Changing a minibinder against a HicB family antitoxin

The target, a type II toxin-antitoxin system HicB family antitoxin from Bacteria candidate phyla: MTLRTQQFIEKMLGQAEYKLDDSIGEWIGWVDGFPGVYAQGEDVETVRQQLAEVLEEYLFLSFQKKQEVPGFELKILHHAEAN

The starting binder, 94 residues long: NKVKEIIEELEKKMQKLLKKVKKKMKKDVKSKDSLEVFIKINKAMKKIFKKVKKKLGDKDEELEEEISELKKKFKKKLRLIFRSIIIEKLEKSQ

Modelled complex:
């Protein structure tokens, strides 16, 4: 796991939205702009940790398929060129 | 044996539910629809586990732990299904 992937995941987790679903009595979390990045659990911290796992897998699979991830590739290139 | 049959039936119902979700999500990939499906499936899973706990009745700590681990297992599998939807969307956006 690179430092840049951890920074990206933390950035996206900062944009996560959480809602308590009264019908289930559990928290639901998602990251806007990333369909399929969902989690559900007893508290927000549990949901946040699960969202981090899903985002990590999203990045890993994107790299294997050589797909661009919004907001990620530019930071890696910029830092490498600066030195 | 009756406990074992109930647990096997739980696992079969969960596998069937997850297969139906996977099929549905491959057809419907809109962001709002997929989140609502995720919520509905978690509700269905909770209902199934609640019914099974009722059928098993009482107060067996080993059994409660086994059910808890099954719940964790199927919740993780549900997340993996929705992850596969992310992958499919990445392929289509190219």

The target's site spans strand residues such as Ile28, Trp30, Tyr38 and Gln40, loops around Ile24 and Pro35, and a helical surface from Gln50 to Lys65. The binder meets it with its second and third helices and its tail. All structures and effects here come from computation, not experiment. Each design is compared with the current lead, initially the starting binder.

1. Q: Binder Ser31, in helix 2, rests on target Pro35. With S31D, would the complex be more or less stable? A: About equally stable, by prediction. Asp31 rests on the same proline, and its charge finds no partner. The change is not kept.

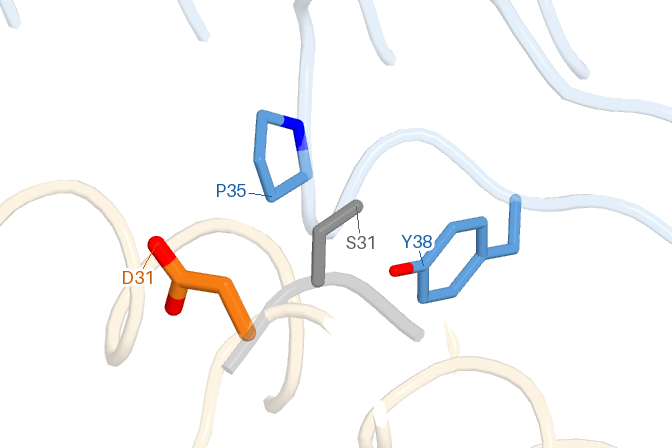
S31D near target Pro35 and Tyr38, with the old side chain gray, the new one orange and target residues blue. These views use one predicted model apiece and draw its polar contacts as dashes; the discussion ignores those that don't recur across predictions.

2. Q: Binder Ile39, in helix 2, packs against target Ile28. Would the I39L design be preferred over the current lead? A: No, the lead is predicted to bind better and stays. Leu39 still reaches Ile28, while binder Arg83 loses target Leu61 and binder Lys75 gains target Gln40. Both side chains are hydrophobic, so isoleucine's shape may matter.

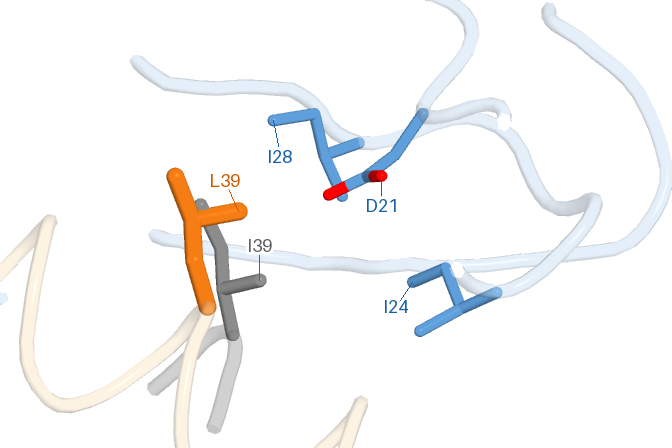
I39L with target Asp21, Ile24 and Ile28.

3. Q: Binder Gln94, the last residue, hydrogen-bonds to target Gln67. What's the binding verdict on Q94D? A: Indifferent, with no real change predicted. Asp94 has no steady contact, suggesting that this bond at the chain's end contributes little. The lead stands.

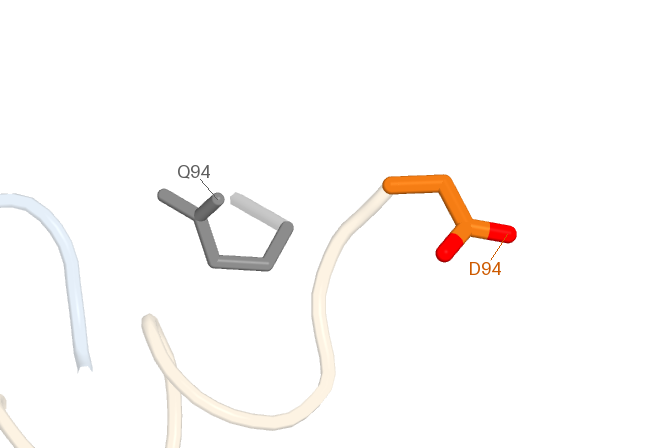
Q94D, with the old binder laid onto the new pose and no target residue close enough to draw.

4. Q: Binder Lys75, in helix 3, forms a salt bridge with target Glu26. Does K75G affect binding? A: It doesn't appear to in the model. Gly75 makes no lasting contact, so the bridge seems dispensable, perhaps because water competes for both charges. The lead keeps Lys75.

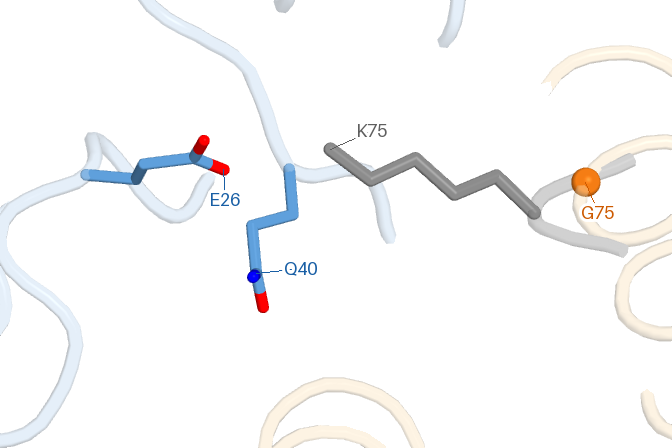
K75G with target Glu26 and Gln40.

5. Q: Binder Ile39 touches target Ile28, and binder Lys46, also in helix 2, lies against target Ile24 and hydrogen-bonds to its backbone. Do I39E and K46A together undermine what the lead does well? A: Yes, predicted binding weakens, and both are dropped. Glu39 pairs with target Lys19, and Ala46 touches target Ser23. The pose shifts, parting binder Leu35 from target Tyr38 and binder Phe38 from target Ala39. The new salt bridge probably cannot repay the lost packing, though neither change can be blamed alone.

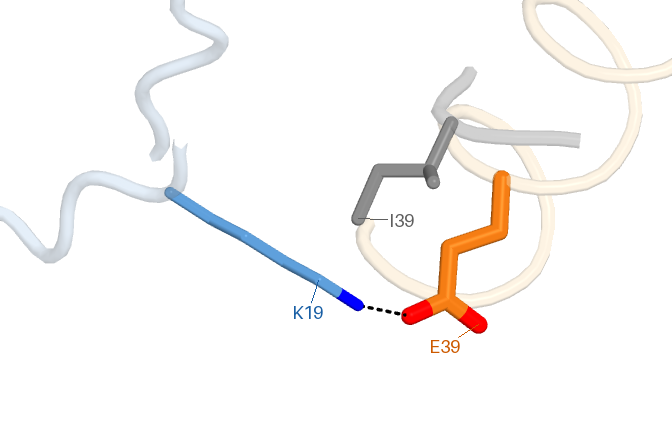
I39E with target Lys19, the old binder laid onto the new pose.

6. Q: Binder Arg79, in helix 3, packs against target Gln50 and Val54. Would R79L make the complex more or less stable? A: Less stable, by prediction, so it is discarded. Leu79 only grazes target Tyr38, Ala39 and Gln50. Despite new contacts elsewhere, leucine seems too short to replace arginine's packing.

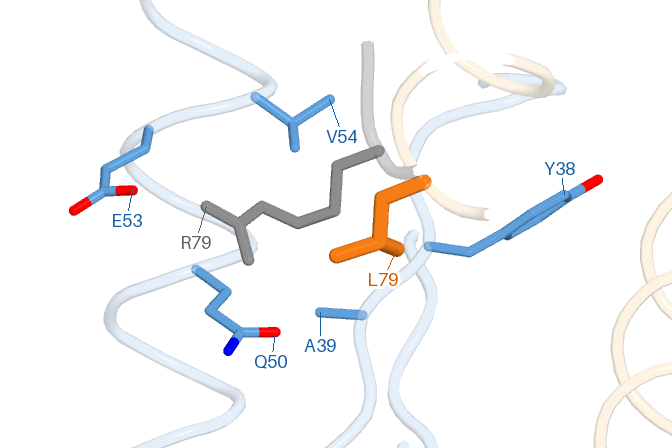
R79L with target Tyr38, Ala39, Gln50, Glu53 and Val54.

7. Q: R79S replaces the same arginine lying against target Gln50 and Val54. Would this design be preferred? A: No, the lead is expected to bind better and remains. Ser79 merely brushes target Tyr38. With a nonpolar and a polar replacement both faring worse, reach is the likely requirement.

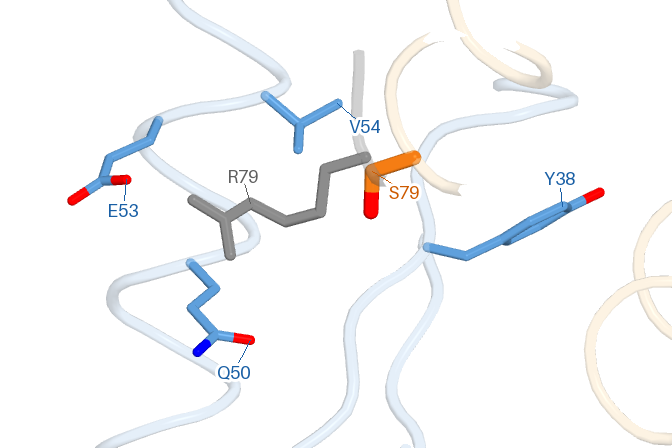
R79S with target Tyr38, Gln50, Glu53 and Val54.

8. Q: In helix 2, binder Ser34 packs on and hydrogen-bonds to target Tyr38, while binder Ile39 meets target Ile28. What's the verdict on S34T with I39Y? A: Unfavorable, with weaker predicted binding, so neither is kept. Thr34 only skims target Pro35 and Gly36, while Tyr39 touches target Lys19, Asp21 and Ile28. The pose shifts, and binder Leu35 and Phe38 lose some of their strand packing. Added bulk at either position may displace the helix.

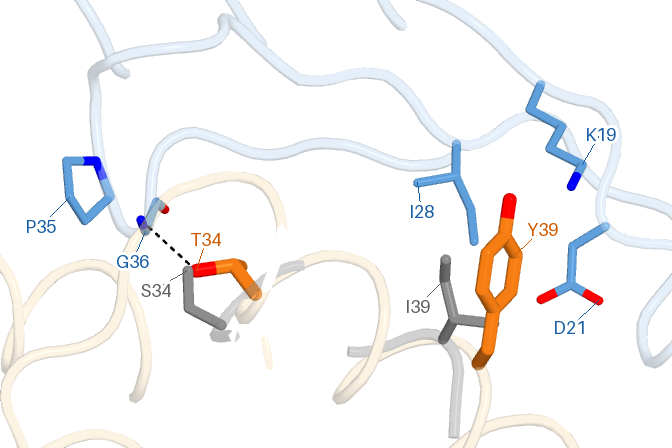
I39Y and S34T with target Lys19, Asp21, Ile28, Pro35 and Gly36, the old binder laid onto the new pose.

9. Q: Binder Leu90, in the tail, lightly touches target Tyr58. Does L90P affect binding? A: It seems to: predicted binding improves, and this becomes the current lead. Pro90 only grazes target Gln67. Elsewhere, binder Phe38 gains target Ile28 and binder Lys75 gains target Gln40, while other contacts lapse. These shifts don't clearly explain the result, though proline may stiffen the tail.

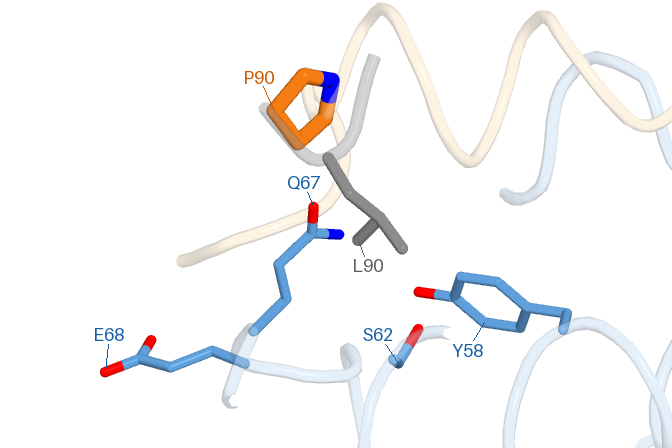
L90P with target Tyr58, Ser62, Gln67 and Glu68.

10. Q: Binder Phe38, in helix 2, lies across target Ile28, Tyr38, Ala39 and Gln40, and binder Lys46 holds target Ile24. Do F38L and K46I undermine the lead? A: Yes, severely, in the prediction, and both are dropped. The binder cannot be placed with confidence, so no new contacts can be described. Losing the broad aromatic ring is a plausible cause, but this design cannot separate the changes.

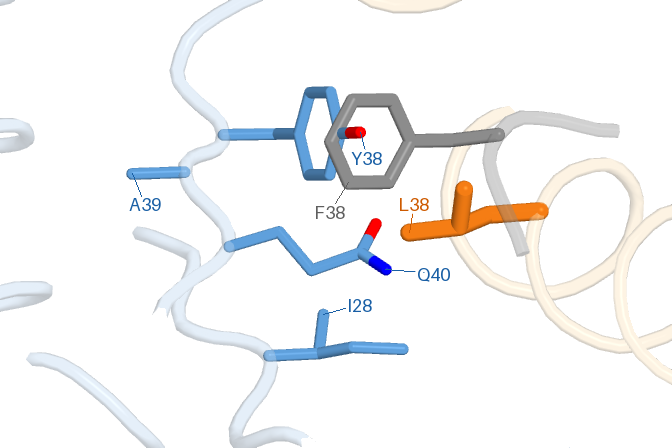
F38L with target Ile28, Tyr38, Ala39 and Gln40.

11. Q: Binder Lys43, in helix 2, touches target Ser23 and Ile24, and binder Ile87, in the tail, touches target Leu61 and Lys65. With K43R and I87V, would the complex be more or less stable? A: More stable, by prediction, and both enter the lead. Arg43 still touches Ile24, forms a salt bridge with target Asp21 and hydrogen-bonds to Ser23. Val87 keeps the old contacts and adds target Tyr58, while binder Arg83 regains Leu61. Arginine's broad charged head may suit the polar loop, and valine may sit more snugly, but their shares are unknown.

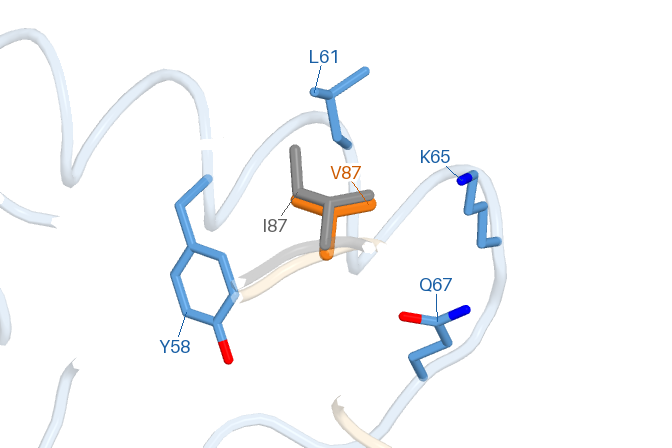
I87V with target Tyr58, Leu61, Lys65 and Gln67.

12. Q: Binder Ile86, ending helix 3, packs against target Phe34, Pro35, Val37 and Tyr58, while binder Glu88 brushes target Lys65. Would a design with I86G and E88K be preferred? A: No, neither it nor the lead is predicted to bind better, so the lead stays. Gly86 and Lys88 form backbone hydrogen bonds with target Tyr58 and Gln67, respectively. These might offset the lost hydrophobic packing.

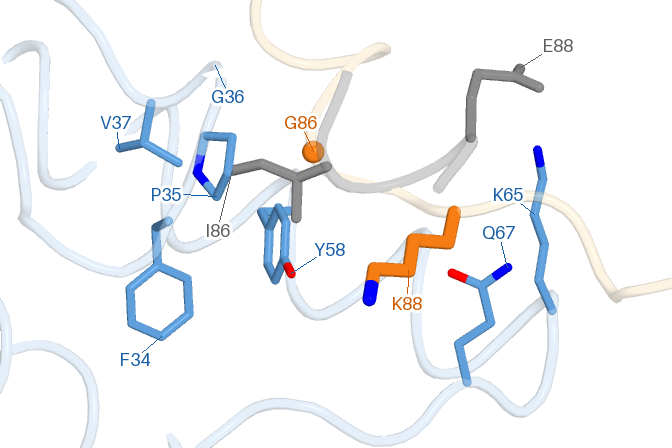
I86G and E88K with target Phe34, Pro35, Gly36, Val37, Tyr58, Lys65 and Gln67.

13. Q: Binder Arg83, in helix 3, lies on target Val54, Glu57, Tyr58 and Leu61, with a salt bridge to Glu57 and a backbone hydrogen bond to target Gly36. What's the verdict on R83L? A: Favorable, with stronger predicted binding, and it joins the lead. Leu83 packs against Val54, Glu57 and Tyr58. Binder Ile85 gains target Pro35, and binder Glu88 forms backbone hydrogen bonds with target Lys65 and Gln67. This largely hydrophobic patch probably suits a compact nonpolar side chain, even without the salt bridge.

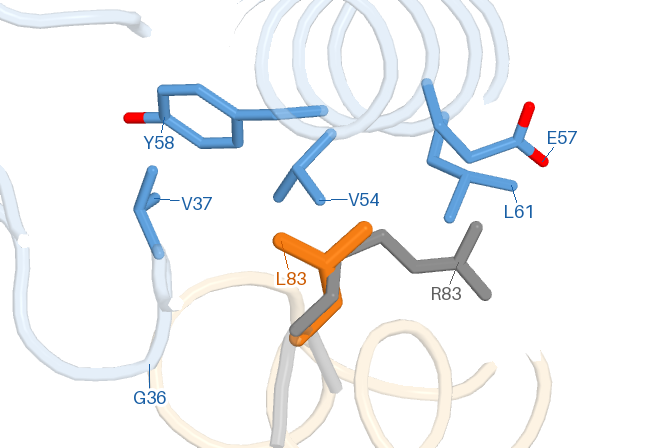
R83L with target Gly36, Val37, Val54, Glu57, Tyr58 and Leu61.

14. Q: Binder Lys46 now touches target Ile24 and forms a salt bridge with target Glu26, while binder Glu91, in the tail, has no steady partner. Do K46V and E91K affect binding? A: They don't appear to in the model, and neither is kept. Val46 retains Ile24 without the bridge, and Lys91 remains unengaged. Binder Lys75 and Arg79 gain hydrogen bonds to target Gln40, perhaps balancing contacts lost in the tail.

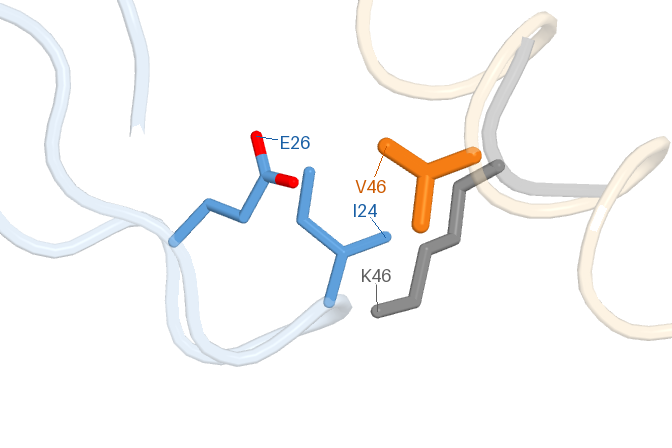
K46V with target Ile24 and Glu26.

15. Q: Binder Phe38 still covers target Ile28, Tyr38, Ala39 and Gln40. Does F38L alone undermine the lead? A: Yes, predicted binding falls sharply, and the lead keeps Phe38. Of those partners, Leu38 retains only Tyr38, through packing and a backbone hydrogen bond. Binder Ser34 and Leu35 also lose their hydrogen bonds to that tyrosine. The ring likely seats helix 2 on the strands, and its loss could account for much of design 10's result.

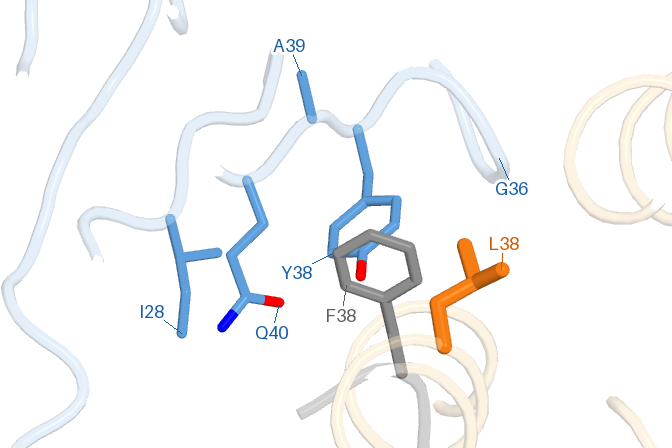
F38L with target Ile28, Gly36, Tyr38, Ala39 and Gln40.

16. Q: Binder Lys46 contacts target Ile24 and Glu26, and binder Pro90 now rests on target Lys65. With K46V and P90M, would the complex be more or less stable? A: About equally stable, by prediction, so the lead is unchanged. Val46 again holds Ile24, while Met90 skims target Pro35 and Tyr58, and nearby packing rearranges. Unless the changes cancel, neither the Glu26 bridge nor proline itself seems essential here.

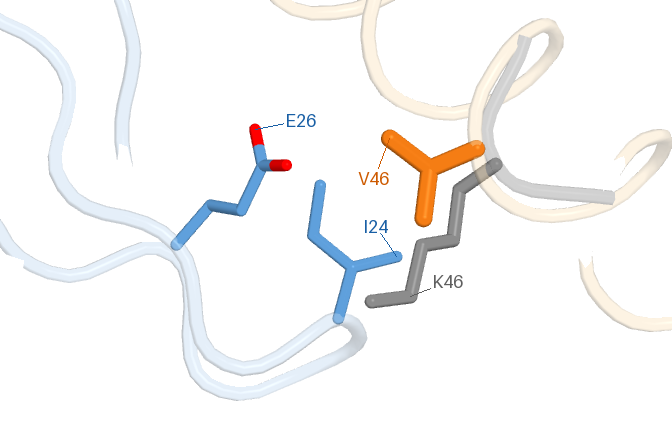
K46V with target Ile24 and Glu26.

The best overall is design 13, which carries K43R, R83L, I87V and L90P. It has a confidently modelled interface and is predicted to bind far better than the start.

Its sequence: NKVKEIIEELEKKMQKLLKKVKKKMKKDVKSKDSLEVFIKINRAMKKIFKKVKKKLGDKDEELEEEISELKKKFKKKLRLIFLSIIVEKPEKSQ

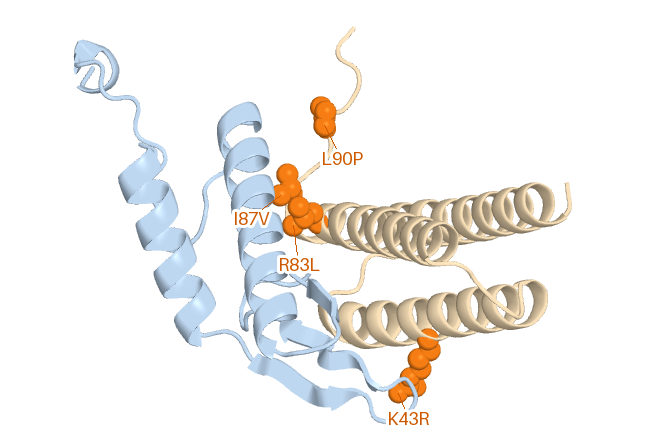
The whole final complex, with the target pale blue, the binder pale orange and side chains that differ from the start as orange spheres.

For this target, the predictions favor an aromatic ring at binder position 38, spread over target Ile28 and Tyr38 through Gln40. Around it, binder Ser34 and Leu35 hold target Tyr38, and binder Ile39 meets target Ile28. On helix 3, they favor a long arginine at 79, reaching target Gln50 and Val54, and a nonpolar leucine at 83, against target Val54 and Tyr58. Binder Arg43, facing target Asp21 and Ser23, is favored jointly with binder Val87 beside target Tyr58 and Leu61. Proline at binder position 90 helps relative to leucine, for uncertain reasons.

The predictions disfavor swapping the ring at 38 for leucine, shortening 79, and every tested design that replaces Ile39. The salt bridges to target Glu26 and the changes tried at binder positions 31, 91 and 94 appear to matter little, so close packing on the strands and the neighboring helix deserves priority over simply adding charge pairs.